# Substitutions in a nanobody designed against Cdc25

The target is the dual specificity phosphatase Cdc25 from Phytophthora citrophthora.

Target sequence: MPTPEELHGVERISVNDLARVLRSDAESPVIVDVRDEDFELEGHIVNAEHVPSGAFNDDAAVDALVAKFGNKLEIIFHCGHSVTRGPACALRFIERAEAAGVKPHVCILDGGFADFAEVRGLPEEL

Starting nanobody, numbered sequentially along the chain: QVQLQESGGGLVQPGGSLRLSCIASGRDINLRSMGWFRQVPGKERTFVSGIRWSSGDQYYVNSVKGRFTISRDRAKNTVYLQMNSLKPEDTAVYYCAAATPDDDEIYWGQGTQVTVSS

Predicted starting complex, target first:
């Protein structure tokens, strides 16, 4: 479990702010959903990239994600509640991005999918 | 802990119907979602249909839309899958799945075989 010290300085984005971005004409952020089968059973944010959290234990796998997404405007990580898995995966991505000499804009979705799913009218799909 | 038990599988001819049931049991059960996945030997388990427990909102993979109907009985902690117009490609082991608001685990049943054959 990431400590408060490890998460210091890692930006969190609210569901309401994400909703505003998703409804706009602006370039969409990359959304990385680190859940498992609950991605499908409970639905997910439209266009979310599904990367189960177990993949983040492998440096080579995280390096591949950094290569794919490391220069995007904004990368948002979440799990069910964004307490453990989402924050841990975000920190792993930041660590490997720094090792690769890049500094991506990484956020954690505050409240995770659980809070996202409670807001009516937000785009989600099964 | 949630325990799931499926029933209702069997052998049916193409165009036939089956109704699967899955009952959830355990101490102080609080369900968020229930649903069905299916698995063909040698392939990964894939999503079929789900239902959000409180709202009753229903979700389906495209290949079963219009043929399968998911429903629930909240008093019995039971989910059903009515499968109509069955095709040979629907042949699989069907697994019940459940999620609770209290943790991030998905609970699984043991599976029930559905075989669609002439």
């Amino acid at each position: 479990m990431p400590t408060p010290e490890e998460l210091h300085g890692v930006e969190r984005i609210s569901v309401n702010d994400l909703a505003r971005v998703l409804r706009s004409d602006a370039e969409s952020p990359v959304i990385v959903d680190v859940r498992d089968e609950d991605f499908e059973l409970e639905g997910h944010i439209v266009n979310a990239e599904h990367v189960p959290s177990g993949a983040f234990n492998d440096d080579a796998a995280v390096d591949a994600l950094v290569a794919k997404f490391g220069n995007k405007l904004e990368i948002i990580f979440h799990c069910g509640h964004s307490v453990t898995r989402g924050p841990a995966c975000a920190l792993r991505f930041i660590e490997r991005a720094e090792a690769a000499g890049v500094k991506p804009h990484v956020c954690i979705l505050d409240g995770g999918f659980a809070d996202f799913a409670e807001v009516r009218g937000l785009p989600e799909e099964l | 802990q949630v325990q799931l038990q499926e029933s209702g599988g069997g052998l049916v001819q193409p165009g036939g119907s089956l109704r699967l049931s899955c009952i959830a049991s355990g101490r102080d059960i609080n369900l968020r979602s229930m649903g069905w996945f299916r698995q063909v030997p040698g392939k990964e388990r894939t999503f079929v249909s789900g239902i959000r427990w409180s709202s009753g909102d229903q979700y389906y993979v495209n290949s079963v839309k219009g043929r399968f109907t998911i429903s629930r009985d909240r008093a019995k902690n039971t989910v059903y899958l009515q499968m109509n117009s069955l095709k040979p490609e629907d042949t699989a082991v069907y697994y019940c799945a459940a999620a609770t608001p209290d943790d991030d685990e998905i609970y699984w049943g043991q599976g029930t075989q559905v075989t669609v054959s002439s």

Every structure and effect on binding here is a model's prediction, at best a reasonable guess, and none has been measured.

## Tyr59Phe

What happens when the binder's Tyr59, in CDR2, loses its hydroxyl? Tyr59Phe is predicted to bind about as well as the starting design, which remains the incumbent, the best design so far. Both rings rest against the target's Leu126, so the hydroxyl seems to add little to this nonpolar contact.

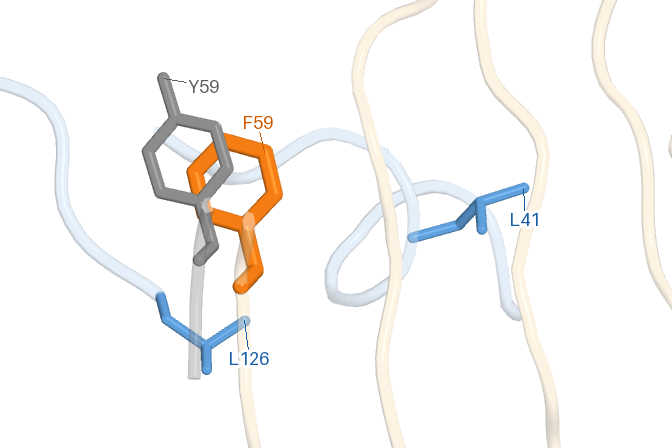
Tyr59Phe near the target's Leu41 and Leu126, with the old side chain gray, the new one orange and target residues blue. Throughout, dashed lines are the polar contacts of just the one model drawn; the discussion ignores those that don't recur across predictions.

## Arg32Lys and Ile106Val

How does the binder respond to two conservative substitutions, Arg32Lys in CDR1 and Ile106Val in CDR3? This variant is far less likely to bind, by the model, and is dropped. In the incumbent, Arg32 forms a salt bridge with the target's Glu42, while Ile106 lies against the target's Asp38 and Leu41. The variant cannot be placed reliably on the target, and this pairing cannot tell us which substitution is responsible.

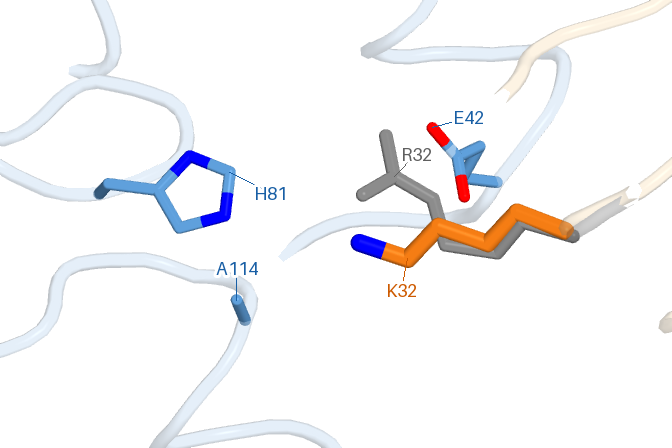
Arg32Lys overlaid on the incumbent's pose, near the target's Glu42, His81 and Ala114.

## Asp104Ser

What does a small, neutral side chain do at position 104 of the binder's CDR3? Asp104Ser underperforms in silico by a wide margin and is set aside. Asp104 makes a salt bridge with the target's Arg85, whereas the serine variant finds no dependable binding position. Serine is shorter and uncharged, so it probably cannot replace the carboxylate beside this positive residue.

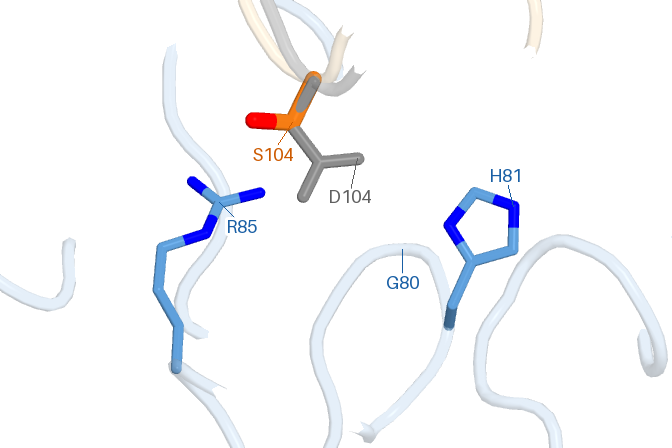
Asp104Ser overlaid on the incumbent's pose, near the target's Gly80, His81 and Arg85.

## Arg32Lys

What does Arg32Lys do to the binder by itself? It is predicted to bind far worse, and the incumbent stays. With arginine gone from its place against the target's Glu42, the model is unsure where the nanobody sits. Lysine keeps the charge, so arginine's flat guanidinium group, with its greater reach and extra hydrogen bond donors, may be what matters. This substitution alone could account for the earlier pair's result, leaving Ile106Val unjudged.

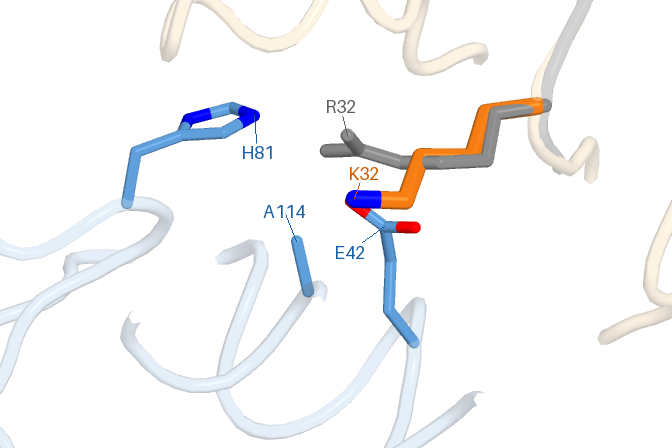
Arg32Lys overlaid on the incumbent's pose, with the target's Glu42, His81 and Ala114.

## Gly35Phe and Ala99Lys

What follows from enlarging two small binder residues, with Gly35Phe in CDR1 and Ala99Lys in CDR3? The modelled interface deteriorates sharply, and neither is kept. Gly35 only grazes the target's Leu41, and Ala99 sits against the target's Glu42. Lysine might seem a natural partner for that glutamate, yet no trustworthy complex emerges. The ring may crowd the site, or the charge may be poorly placed; the two cannot be separated here.

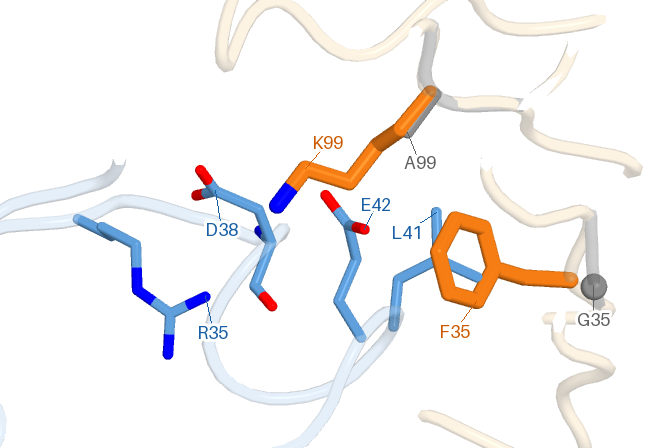
Ala99Lys and Gly35Phe overlaid on the incumbent's pose, near the target's Arg35, Asp38, Leu41 and Glu42.

## Met34Ser and Asp103Ser

How does the binder fare with two serines, Met34Ser in CDR1 and Asp103Ser in CDR3? The variant outperforms the incumbent in silico and takes its place. Position 34 just brushes the target's Leu41 both before and after. Asp103 has no consistent partner on the target, while Ser103 lightly touches the target's His81.

Such faint contacts do not explain the gain. Removing a negative charge near an acidic surface could help, but neither substitution is tested alone.

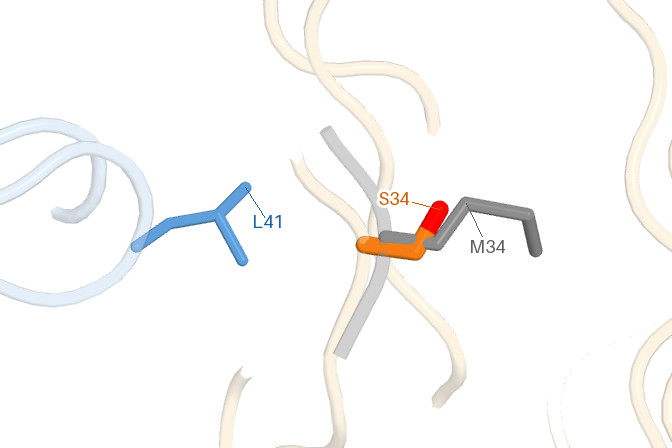
Met34Ser beside the target's Leu41.

## Arg52Asn and Ala97Phe

What is the effect of combining Arg52Asn in the binder's CDR2 with Ala97Phe in its CDR3? The model makes binding far less likely, so the incumbent stands. Arg52 hydrogen bonds to the backbone of the target's Glu42 and forms a salt bridge with the target's Glu124; Ala97 scarcely reaches the target's Leu41. The variant has no well-defined placement. Asparagine is probably too short to link both partners and lacks the charge, though the bulky phenylalanine may also contribute.

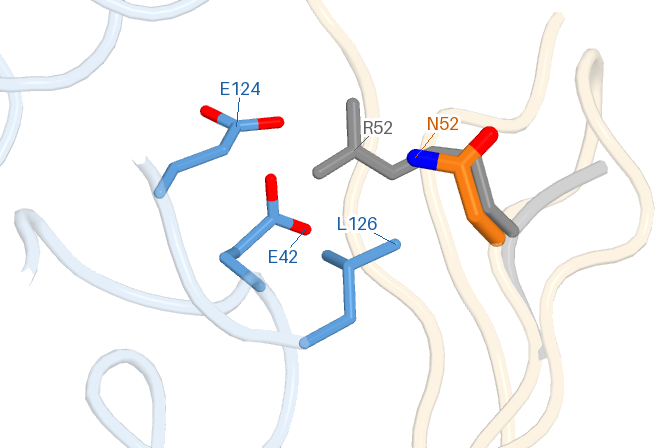
Arg52Asn overlaid on the incumbent's pose, near the target's Glu42, Glu124 and Leu126.

## Ser34Pro and Asp104Thr

Where do Ser34Pro and Asp104Thr take the binder? Its predicted binding is far worse, and both are discarded. Ser34 has only a marginal contact with the target's Leu41. Asp104, however, now nestles against the target's Gly80 and His81, hydrogen bonding to the histidine's backbone and side chain. The model cannot settle on a complex for the variant. Losing the carboxylate is a likely cause, as with Asp104Ser, but proline could also distort the binder's backbone.

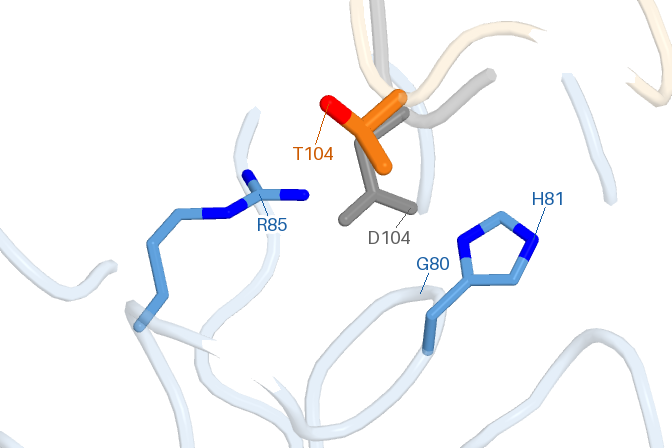
Asp104Thr overlaid on the incumbent's pose, near the target's Gly80, His81 and Arg85.

## Tyr59Lys and Ala99Leu

What comes of placing a charge in the binder's CDR2, Tyr59Lys, and a larger nonpolar group in CDR3, Ala99Leu? The modelled interface improves, and this variant becomes the incumbent. Lys59 keeps tyrosine's contact with the target's Leu126 and also reaches Glu42. Leu99 covers the target's Asp38, Leu41 and Glu42, where alanine met only Glu42.

Nearby, the binder's Phe47 gains contact with Leu41 as its Ser33 and Ile106 lose theirs, and Ile106 picks up the target's Glu37. Leucine plausibly fills space along the helix while lysine suits the acidic surroundings, but the credit belongs to the pair.

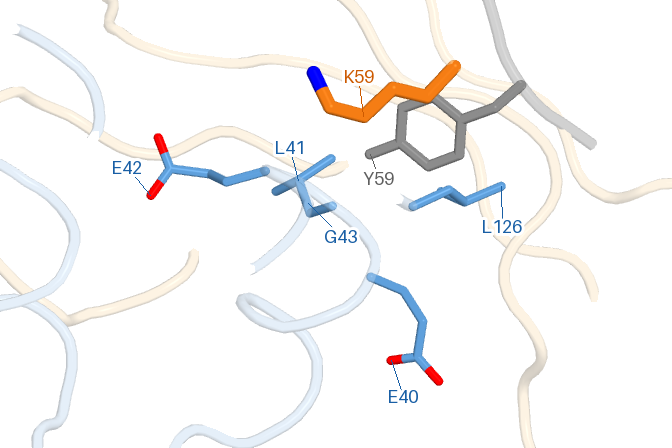
Tyr59Lys with the target's Glu40, Leu41, Glu42, Gly43 and Leu126.

## Arg32Asn and Leu99Lys

What if the binder trades a positive charge in CDR1 for one in CDR3, through Arg32Asn and Leu99Lys? This variant is predicted to bind far worse and is not carried forward. In the incumbent, Arg32 pairs with the target's Glu42 and leans on Ala114, while Leu99 spans the target's Asp38, Leu41 and Glu42. The variant's position on the target is uncertain. A charge at 99 apparently cannot stand in for Arg32, although lysine's own effect is again masked by a second substitution.

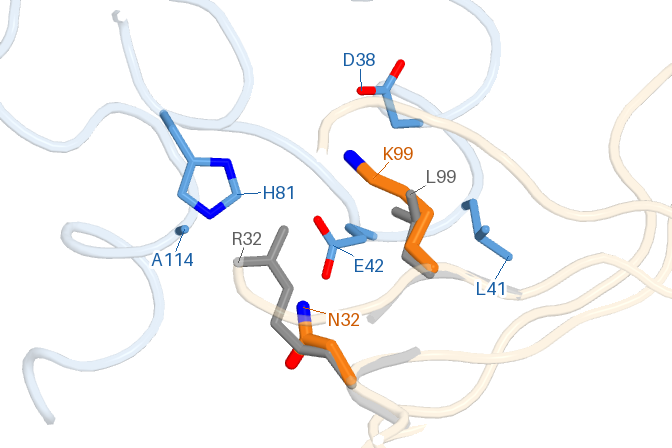
Arg32Asn and Leu99Lys overlaid on the incumbent's pose, near the target's Asp38, Leu41, Glu42, His81 and Ala114.

## Pro101Thr

What does replacing the proline in the binder's CDR3 do? Pro101Thr is more likely to bind, by the model, and is adopted as the incumbent. Either residue hydrogen bonds through its backbone to the target's His81. The differences lie elsewhere: the binder's Ser54 gains a hydrogen bond to the target's Glu118, and its Asp104 gains one to the backbone of the target's Gly80. Removing proline's ring may let the loop, and with it the nanobody, settle more snugly.

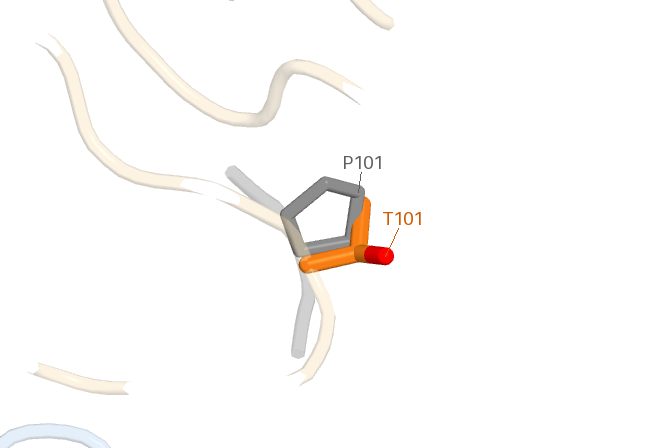
Pro101Thr, with no target residue close enough to be drawn.

## Arg52Asp and Asp104Pro

How do Arg52Asp and Asp104Pro affect the binder? The modelled interface deteriorates severely, leaving the incumbent in place. Arg52 links the backbone of the target's Glu42 to its Glu124. Asp104 hydrogen bonds to the target's Gly80 and His81 and forms a salt bridge with Arg85. No credible arrangement is found for the variant. Aspartate at 52 would be expected to repel the glutamates, and proline cannot reproduce the carboxylate's bonds, so either might suffice.

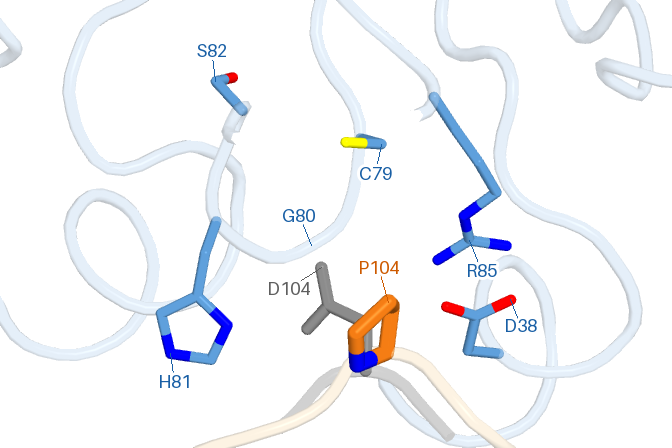
Asp104Pro overlaid on the incumbent's pose, near the target's Gly80, His81 and Arg85.

## Arg32Lys

How does Arg32Lys behave in the binder as it now stands? It underperforms heavily in silico and is not kept. This time the complex can be modelled, and Lys32 retains the salt bridge with the target's Glu42, but it lacks arginine's contact with the target's Ala114.

Elsewhere, the binder's Phe47, Ser54 and Lys59 lose contacts with the target's Leu41, Glu118 and Glu42, respectively. Arginine's shape seems to help seat the whole interface in a way that charge alone does not.

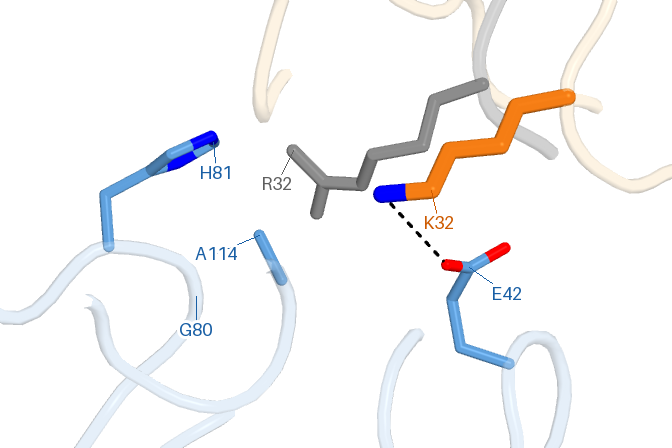
Arg32Lys with the target's Glu42, Gly80, His81 and Ala114.

## Asp104Leu and Ile106His

What happens when one position in the binder's CDR3 turns nonpolar and another polar, with Asp104Leu and Ile106His? The variant is much less likely to bind, by the model, and the incumbent holds. Asp104 engages the target's Gly80, His81 and Arg85, and Ile106 rests on the target's Glu37 and Asp38. The variant's docking is too uncertain to read. Leucine's side chain offers no hydrogen bonds or charge, which probably explains much of the loss; histidine's share is unknown.

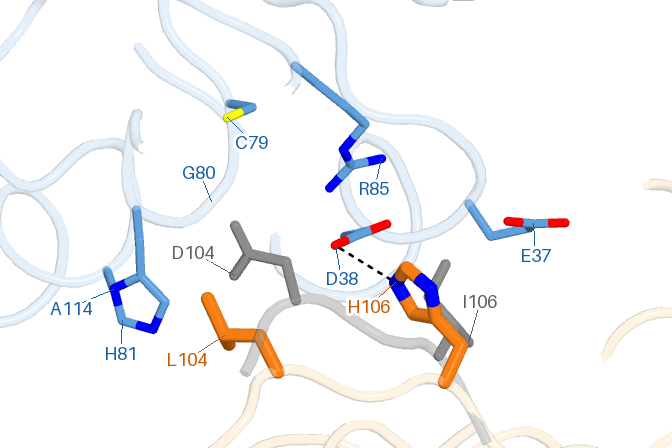
Asp104Leu and Ile106His near the target's Glu37, Asp38, Gly80, His81 and Arg85.

## Asp104Asn

What if the binder's Asp104 keeps its shape but loses its charge? Asp104Asn is predicted to bind worse, so aspartate stays. Asparagine still touches and hydrogen bonds to the target's His81, but it loses the bonds to the Gly80 and His81 backbone and the salt bridge with Arg85. The binder's Ser54 also lets go of the target's Glu118. This near match in shape suggests that the negative charge itself matters, since a carboxylate suits both backbone NH groups and arginine.

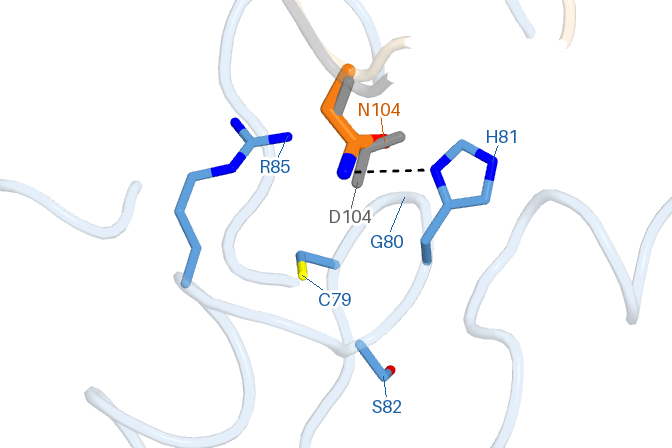
Asp104Asn near the target's Cys79, Gly80, His81, Ser82 and Arg85.

## Ala97Met and Leu99Asn

What results from rearranging the bulk in the binder's CDR3 with Ala97Met and Leu99Asn? Predicted binding is far worse, and the pair is dropped. Met97 reaches the target's Glu37, Asp38 and Leu41, where alanine only skimmed Leu41. Asn99 exchanges leucine's broad packing for a hydrogen bond to the target's Glu42.

The binder's Ser33 gains contact with Leu41, and its Lys59 hydrogen bonds to the backbone of the target's Glu40. Meanwhile the binder's Phe47, Ser54 and Lys59 part from the target's Leu126, Glu118 and Glu42. The new contacts apparently fail to offset these losses, though neither substitution can be singled out.

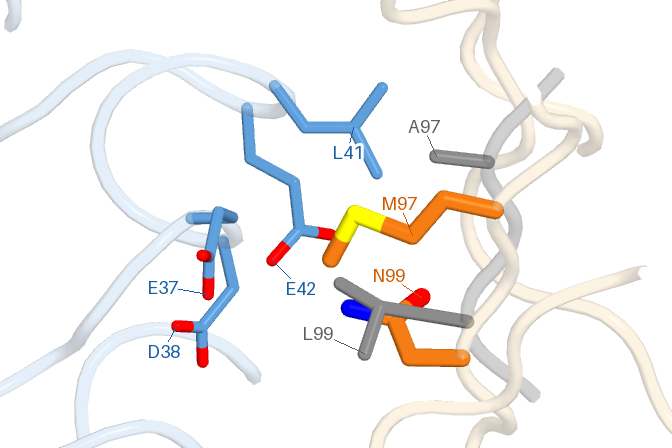
Leu99Asn and Ala97Met near the target's Glu37, Asp38, Leu41 and Glu42.

## What the target wants from a binder

The best design overall carries Met34Ser, Tyr59Lys, Ala99Leu, Pro101Thr and Asp103Ser. It is predicted to bind far better than the starting nanobody, although its modelled interface is only moderately certain.

Final sequence: QVQLQESGGGLVQPGGSLRLSCIASGRDINLRSSGWFRQVPGKERTFVSGIRWSSGDQKYVNSVKGRFTISRDRAKNTVYLQMNSLKPEDTAVYYCAALTTDSDEIYWGQGTQVTVSS

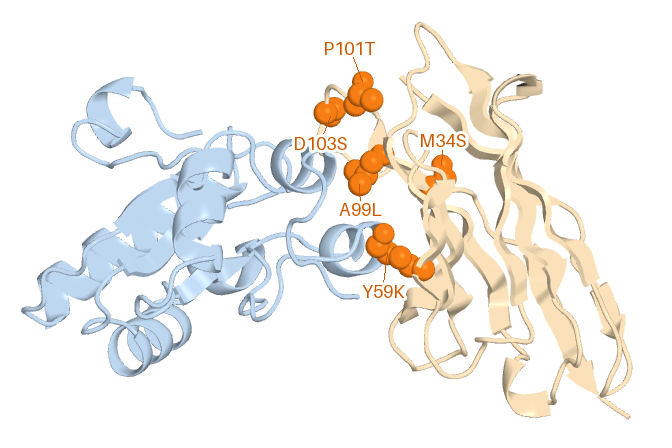
The whole final complex, with the target pale blue, the binder pale orange and side chains that differ from the start as orange spheres.

The predictions favor a binder that surrounds the target's Glu42 with hydrogen bond donors and positive groups. Arginine at binder position 32 supplies a salt bridge, and Ser33 adds a hydrogen bond. Arg52 links the Glu42 backbone to the target's Glu124, though it is only ever replaced alongside another residue. At the target's Gly80, His81 and Arg85, the preference is for aspartate at binder position 104, with threonine favored over proline at 101.

Along the target's helical stretch from Glu37 to Glu42, the model favors nonpolar cover from the binder's Leu99 and Ile106 and its framework residues Phe37, Phe47 and Trp108. Position 59 appears more permissive, since tyrosine, phenylalanine and lysine all meet the target's Leu126.

The clearest things to avoid, by these predictions, are lysine at binder position 32 and loss of the carboxylate at 104. Bulky residues at 35 or 97, polar ones at 99 and proline at 34 also deserve caution, although that evidence comes only from paired substitutions.